# An antibody Fv against a DUF1801 domain-containing protein

The target was a DUF1801 domain-containing protein from Bacteroidota, possibly one domain of a longer chain. Its site consisted mostly of loops, rich in acidic residues and bordered by helices and strands.

Target sequence: MKAIDEFYHRQPEPQRAYFLFLREFILGIDPLINESLKYGMPFFSVNGKMFCYLWFHKKYRLPYFGIVEGTLVCDDDFIAEKRARMKILLIESYDDLPLGKIQTTITALLPHYI

Starting Fv: VH: QVKLVESGGGVVQPGRSLRLSCEASGFTFSEYGMHWVRQAPGKGLEWVAVIYPVNNETYYADSVKGRFTISRDNSKNTVFMQMDSLRAEDTAVYYCHRVESRFRRYYSYWGQGTLVTVSS VL: DIQMTQSPSTLSASVGDRVTITCRASQSVYNRLAWYQQKAGKAPKLLIYKISNLQSGVPSRFSGSGSETDFTLTISSLQPDDVATYYCQQSYGETKTFGQGTKVEIK

A model of the two together, with the target as the first chain:
Amino acid sequence: MKAIDEFYHRQPEPQRAYFLFLREFILGIDPLINESLKYGMPFFSVNGKMFCYLWFHKKYRLPYFGIVEGTLVCDDDFIAEKRARMKILLIESYDDLPLGKIQTTITALLPHYI
Amino acid sequence: QVKLVESGGGVVQPGRSLRLSCEASGFTFSEYGMHWVRQAPGKGLEWVAVIYPVNNETYYADSVKGRFTISRDNSKNTVFMQMDSLRAEDTAVYYCHRVESRFRRYYSYWGQGTLVTVSS
Amino acid sequence: DIQMTQSPSTLSASVGDRVTITCRASQSVYNRLAWYQQKAGKAPKLLIYKISNLQSGVPSRFSGSGSETDFTLTISSLQPDDVATYYCQQSYGETKTFGQGTKVEIK
């Protein structure tokens, strides 16, 4: 079992199901998107350049969708908190699955990496 | 416009079963968790159950665990609650409920409720 | 389940009075705390989310404060339209428990 697959498998529910869903969704947006485990987190890359990642907020234990180059995102729903470069879209509850926003954001990002 | 419509309430004897439905419209149903909240006559609100959009993960209040089952059919935009082994204390108006908790915005949507009466 | 305890159960006040309702959680719920208003015969209406954020269309006389386990809903100047039962709800845990409610009446 690859290290990245083991990362997803060992997550507790409901985080595990949510991460696995987002993983498949992000990989399905474009066949050029690859994934790898970096800094203990799942990162997604195109042309060898990491552009987004998945993680969870330690305090709230909710997933978030992270953008490596936060300045490429003009959407106020992405926040920096204490991050110097990156921005995140926090999943505010497991009630929400914001697939449309994630897809729109990735689609707008990809031209900067191809 | 978000709309939630409950049905399936009625009068039943203790120990019997009843199935509630909630038809949803005005939003992408498969992207949201769906909740049941009940209110006994003259009493407060009691959260009952949730079914989340990912893998249909379900959680229940202790008062109904093992007796109630929440489920959903995304092709029909409908959430269900199968209520088995009904007791007098299950008598309540049952509300279908959804929150929108996206991107610094928060909205709460409720149906009109359906009455379940459990009496001998 | 996370227990939510409201106080008082019933509150009687005059028009124009400042009204305070408290809610205490049995463990930290961080900022996952909402306040609902319910008038007789109606579905609940969201007033405040994430402790202190006023929902659109809610009068500015409503405010929320608190943190972690201790929360307060305040009506700065009670109006006849505010006669209702008020509930806190936590949404941090897997279950989404409500407080038992506070009925607000006009003297």

Binding was never measured: every structure and effect described here is a computational prediction.

Numbering runs sequentially along each chain. Binder residues are marked VH or VL, and unmarked residues belong to the target. Each variant was built on the best design so far, called the reference, and compared with it.

## The heavy-chain loops around Asp95

The first variant changed VH glycine 33 to methionine and VH valine 99 to serine. The predicted effect on binding was negative. VH Gly33 had formed a backbone hydrogen bond with Asp95, against which VH Val99 packed. The variant had no reliable pose, so crowding by methionine and lost valine packing were only possible explanations.

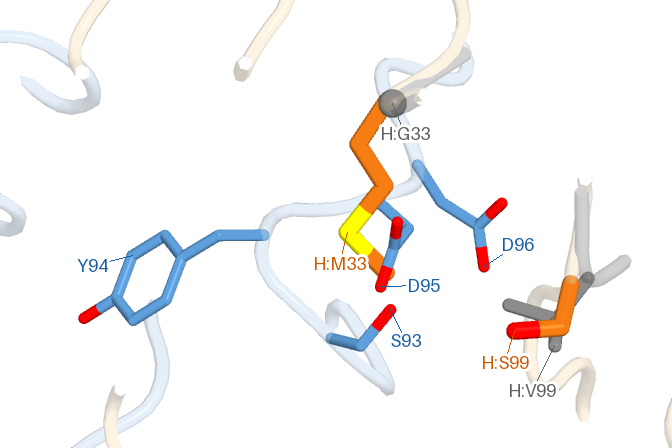
VH glycine 33 to methionine and valine 99 to serine, overlaid on the reference pose near Asp95, with old side chains gray, new ones orange and target residues blue. Dashes in these pictures mark polar contacts in a single prediction; only those that persist from model to model count as bonds in the text.

With VH tyrosine 52 changed to tryptophan, VH valine 99 to phenylalanine and VH arginine 102 to serine, predicted binding was worse than that of the reference. No dependable complex emerged. Two residues touching Asp95 had grown, while serine could not replace the arginine's salt bridge to Asp96.

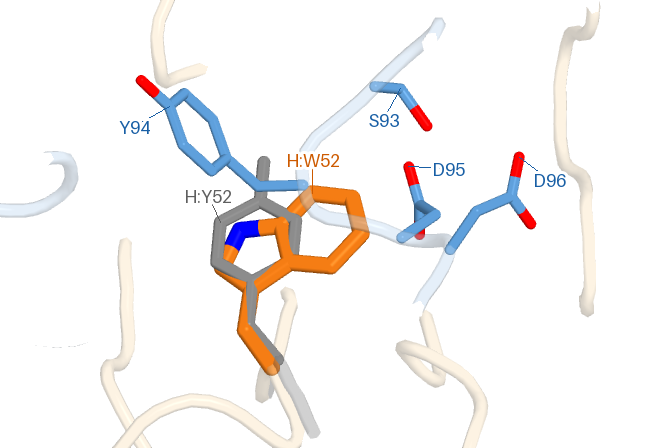
VH tyrosine 52 to tryptophan, overlaid on the reference pose beside Tyr94 and Asp95.

## CDR-H3 and its neighbouring loops

When VH phenylalanine 103 was changed to tyrosine and VL serine 91 to tyrosine, the Fv was predicted to bind better. VH Tyr103 kept the packing on Asp77 and Lys101 and exchanged Leu89 for Pro98; a hydroxyl may suit these charged surroundings. VL position 91 made no steady contact before or after, but VL Tyr92 and VL Glu94 now engaged Arg61, suggesting an indirect effect. This variant became the reference.

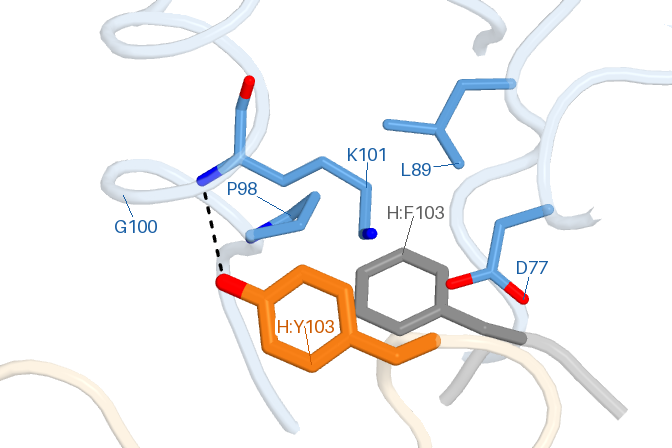
VH phenylalanine 103 to tyrosine among Asp77, Leu89, Pro98 and Lys101.

Changing VH histidine 35 to methionine, VH glutamate 57 to histidine and VH arginine 102 to glutamate had a strongly negative predicted effect. The pose became uncertain. Although an acid near Glu13 was removed, methionine could not reproduce the histidine's hydrogen bond to Asp95, and glutamate would be expected to repel Asp96.

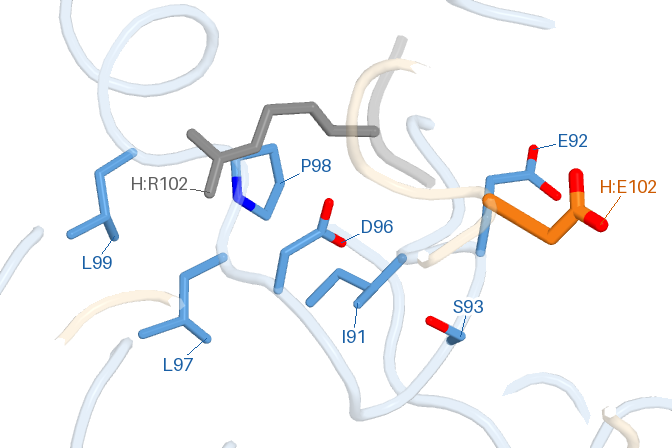
VH arginine 102 to glutamate, overlaid on the reference pose near Asp96 and Pro98.

After VH glutamate 31 was changed to proline, VH tyrosine 103 back to phenylalanine and VL tyrosine 92 to glutamine, modelled binding fell below that of the reference. VH position 31 made only light contact either way, and VH Phe103 retained just Lys101. VL Tyr92 had packed on Tyr60 and Arg61 and hydrogen-bonded to Arg61 and the Lys59 backbone, whereas glutamine merely grazed Tyr60. Light-chain salt bridges to Glu92 and Arg61 also disappeared.

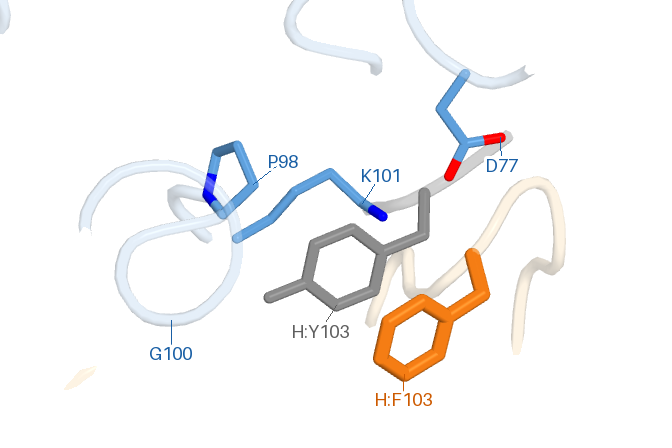
VH tyrosine 103 to phenylalanine near Asp77, Pro98 and Lys101.

With VH tyrosine 103 changed to leucine and VL tyrosine 92 to tryptophan, the Fv was expected to bind about equally well. The leucine packed on Ile79 and Glu92 instead. The tryptophan lost the hydrogen bonds but still covered Tyr60 and Arg61, and VH Arg105 gained a salt bridge to Asp77. Gains may have offset losses, and the reference was retained.

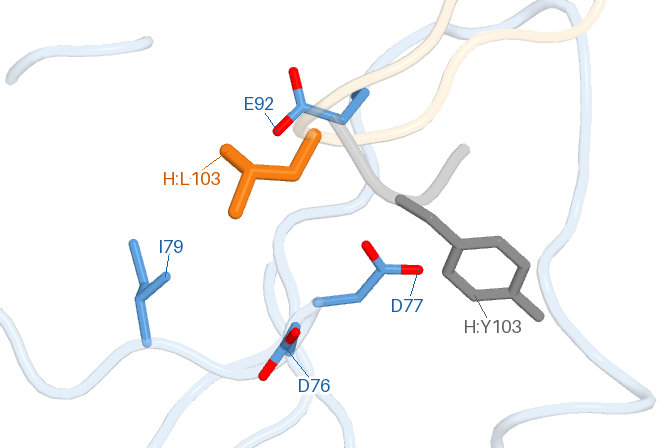
VH tyrosine 103 to leucine near Ile79 and Glu92, with the reference overlaid on the new pose.

## Backbone contacts and the aromatic rim

The computed effect of changing VH glycine 33 to arginine and VH serine 101 to asparagine was strongly negative. The Fv could not be placed with confidence. Both original residues were small and hydrogen-bonded to the acidic loop, the serine to Ser93 and Asp96. Arginine's charge suited that loop, but room may have been lacking.

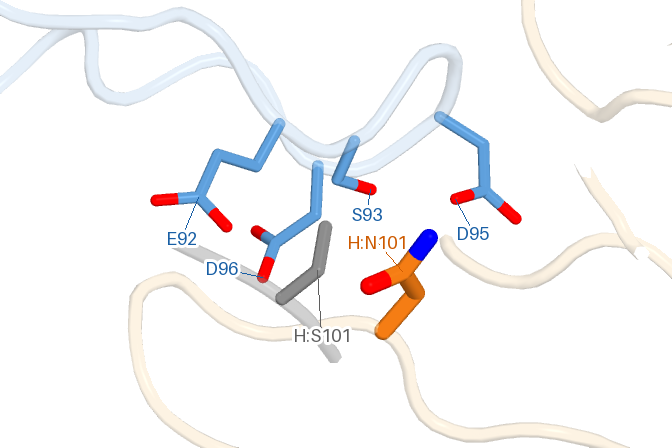
VH serine 101 to asparagine beside Glu92, Ser93, Asp95 and Asp96.

Following the substitution of VH glycine 33 to leucine and VL tyrosine 30 to phenylalanine, predicted binding was far weaker than that of the reference. No pose was trustworthy. Phenylalanine preserved the ring that had packed on Lys59 and Tyr60, making added bulk beside Asp95 the likelier, though unproven, cause.

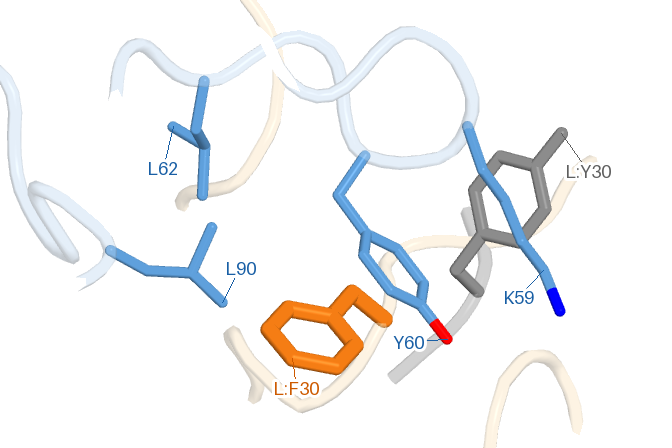
VL tyrosine 30 to phenylalanine near Lys59 and Tyr60.

When VH glycine 33 was changed to lysine and VH tyrosine 52 to histidine, the Fv was predicted to bind much worse. The pose was again unresolved. Histidine offered a more polar surface to Tyr94 and Asp95. Moreover, every replacement of the glycine, charged or hydrophobic, had accompanied a loss, suggesting a size limit, although none was tested alone.

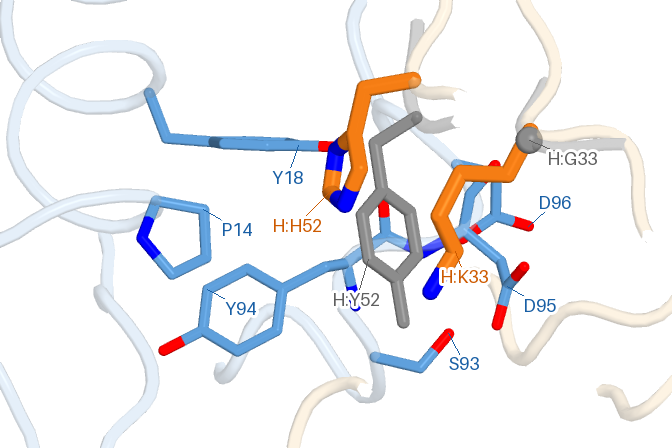
VH glycine 33 to lysine and tyrosine 52 to histidine, overlaid on the reference pose near Tyr94 and Asp95.

Changing VH arginine 102 to tryptophan, VH arginine 104 to asparagine and VL tyrosine 92 to glutamate had a large negative effect on modelled binding. No convincing complex formed. The arginines had bonded to Asp96 and the Asp76 backbone, and the tyrosine to Arg61. Removing positive charge while adding an acid probably suited this acidic site poorly.

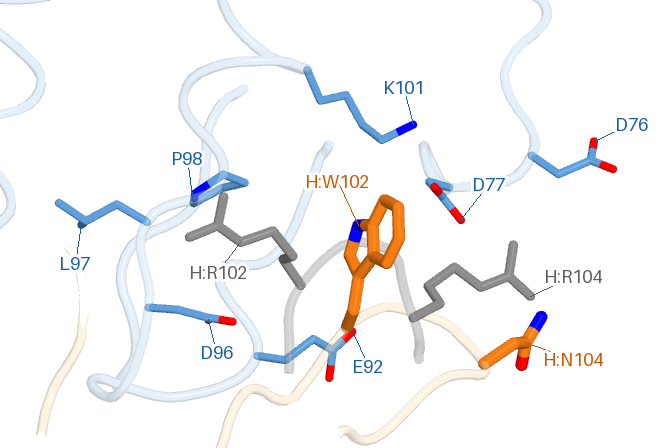
VH arginine 102 to tryptophan and arginine 104 to asparagine, overlaid on the reference pose near Asp76, Asp77 and Asp96.

With VL tyrosine 30 changed to tryptophan and VL tyrosine 92 to aspartate, expected binding was poorer than that of the reference. The Fv adopted a different pose, in which both positions left the Lys59–Arg61 patch. The tryptophan met Asp96, Pro98 and Lys101, while the aspartate paired with Lys101 but lay near the like charges of Asp75 and Asp77. The tyrosines may have helped set the earlier orientation.

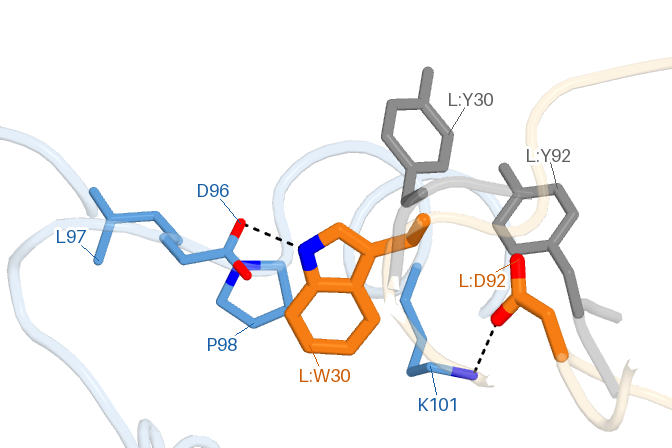
VL tyrosine 30 to tryptophan and tyrosine 92 to aspartate near Asp96, Pro98 and Lys101, with the reference overlaid on the new pose.

## CDR-H2 and the surrounding charges

When VH glutamate 57 was changed to leucine, VL asparagine 31 to glutamate and VL lysine 96 to tryptophan, the Fv was predicted to bind far better. The leucine removed a like charge near Glu13 and packed on Pro14. VL Glu31 turned a glancing contact into a hydrogen bond with Tyr60 and a salt bridge with Lys59. VL Trp96 packed on Asp95 in place of a salt bridge. Better charge matching at the rim plausibly contributed, but the substitutions could not be separated. All were carried into the new reference.

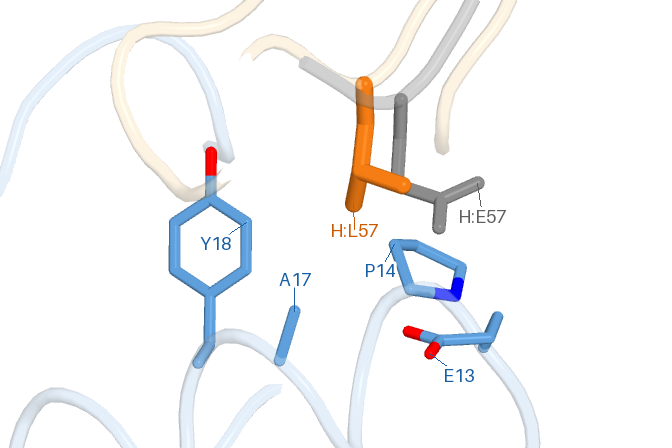
VH glutamate 57 to leucine beside Glu13 and Pro14.

The predicted effect of changing VH tyrosine 52 to leucine and VH tyrosine 106 to arginine was positive. Leucine maintained the packing on Tyr94 and Asp95, and the arginine only brushed Ser93, where tyrosine had made no steady contact. VH Val99 left Asp95, while VH Glu31 gained backbone contacts with Leu97 and Gly100 and packed on Leu99. A slight reseating of the loops may explain the gain. This variant became the reference.

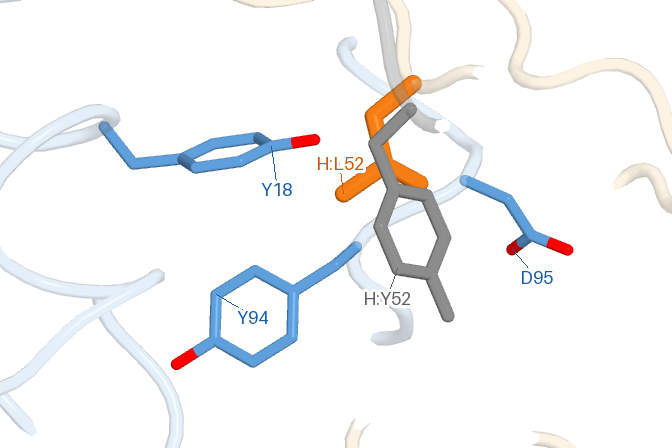
VH tyrosine 52 to leucine near Tyr18, Tyr94 and Asp95.

After VH tyrosine 32 was changed to arginine and VH asparagine 55 to serine, computed binding was worse than that of the reference. Arginine replaced packing on Asp96 with a salt bridge, and VH position 55 remained marginal. However, VH Glu31 lost its hydrogen bonds to Leu97 and Gly100, and VH Arg102 stopped packing on Asp96. The new ion pair apparently did not compensate.

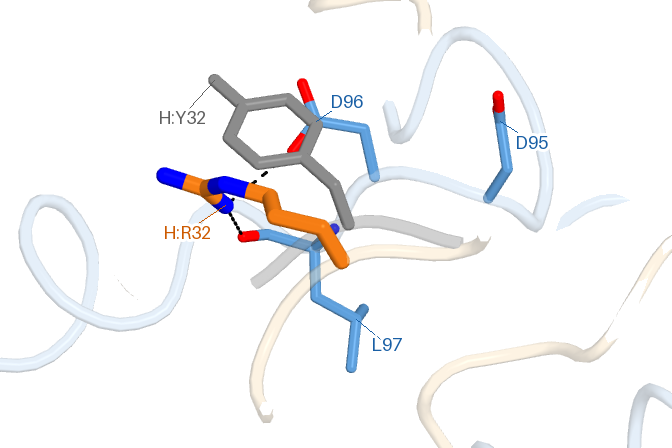
VH tyrosine 32 to arginine beside Asp95, Asp96 and Leu97.

## The surface around Glu92

With VH arginine 104 changed to glutamate and VL glutamate 31 to threonine, the Fv was expected to bind worse. VH Glu104 kept the backbone hydrogen bond to Glu92 but brought a like charge beside it and lost the contacts with Asp76 and Ile79. The threonine scarcely reached Tyr60, on which the glutamate had packed.

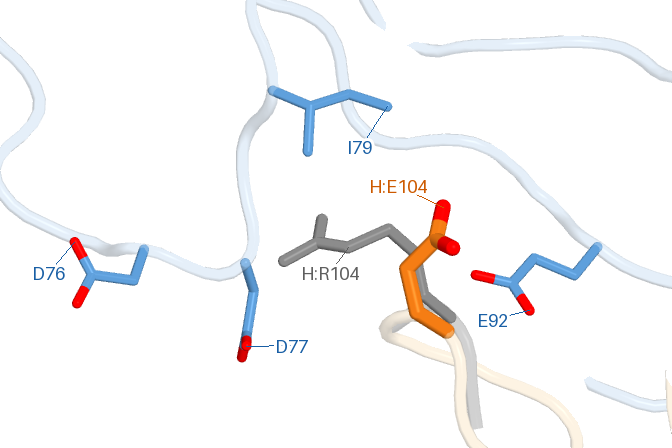
VH arginine 104 to glutamate among Asp76, Asp77, Ile79 and Glu92.

Changing VH asparagine 55 to tyrosine, VH serine 101 to histidine and VH arginine 105 to histidine had a negative predicted effect. The tyrosine packed more fully on Ala17 and Phe21, and VH His101 added contacts from Glu92 to Asp96, while VH position 105 lost its faint touch on Glu92. Yet VH Arg102 stopped packing on Asp96, and VH Tyr103 left Asp77 and Leu89. The added bulk may have displaced CDR-H3 from a better fit.

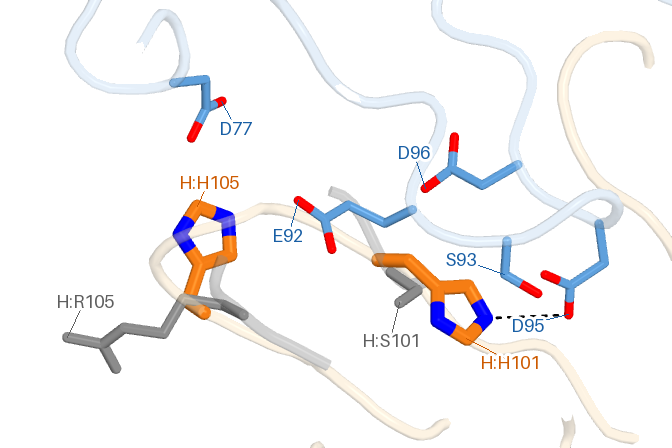
VH serine 101 to histidine and arginine 105 to histidine near Asp77, Glu92, Asp95 and Asp96.

## The complete interface

The best design carried VH Leu52, Leu57, Tyr103 and Arg106 together with VL Glu31, Tyr91 and Trp96. Its interface was modelled with confidence, and it was predicted to bind far better than the starting Fv.

Final Fv: VH: QVKLVESGGGVVQPGRSLRLSCEASGFTFSEYGMHWVRQAPGKGLEWVAVILPVNNLTYYADSVKGRFTISRDNSKNTVFMQMDSLRAEDTAVYYCHRVESRYRRRYSYWGQGTLVTVSS VL: DIQMTQSPSTLSASVGDRVTITCRASQSVYERLAWYQQKAGKAPKLLIYKISNLQSGVPSRFSGSGSETDFTLTISSLQPDDVATYYCQQYYGETWTFGQGTKVEIK

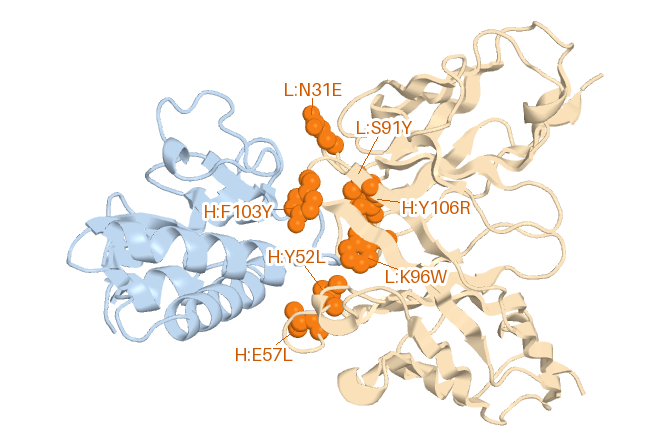
The final complex, with the target pale blue, the Fv pale orange and substituted side chains as orange spheres.

The predictions favored a close fit around Asp95 and Asp96: glycine at VH 33, a small serine at VH 101, a hydrogen-bonding histidine at VH 35 and a salt-bridging arginine at VH 102. VH Leu52 and VL Trp96 supplied packing on Asp95, VH Glu31 held the Leu97–Gly100 backbone, and VH Val54 covered Ala17, Tyr18 and Phe21. Farther out, the favored designs placed VH Tyr103 against Asp77 and Lys101, VH Arg104 near Asp76 and Glu92, a nonpolar residue at VH 57, VL Glu31 beside Tyr60, and aromatic rings at VL 30 and 92.

Because substitutions always came in groups, these individual preferences remained inferences. The predictions argued against bulk at VH 33 or 101, acids facing the target's carboxylates, and new contacts gained at the expense of those already holding the acidic loop.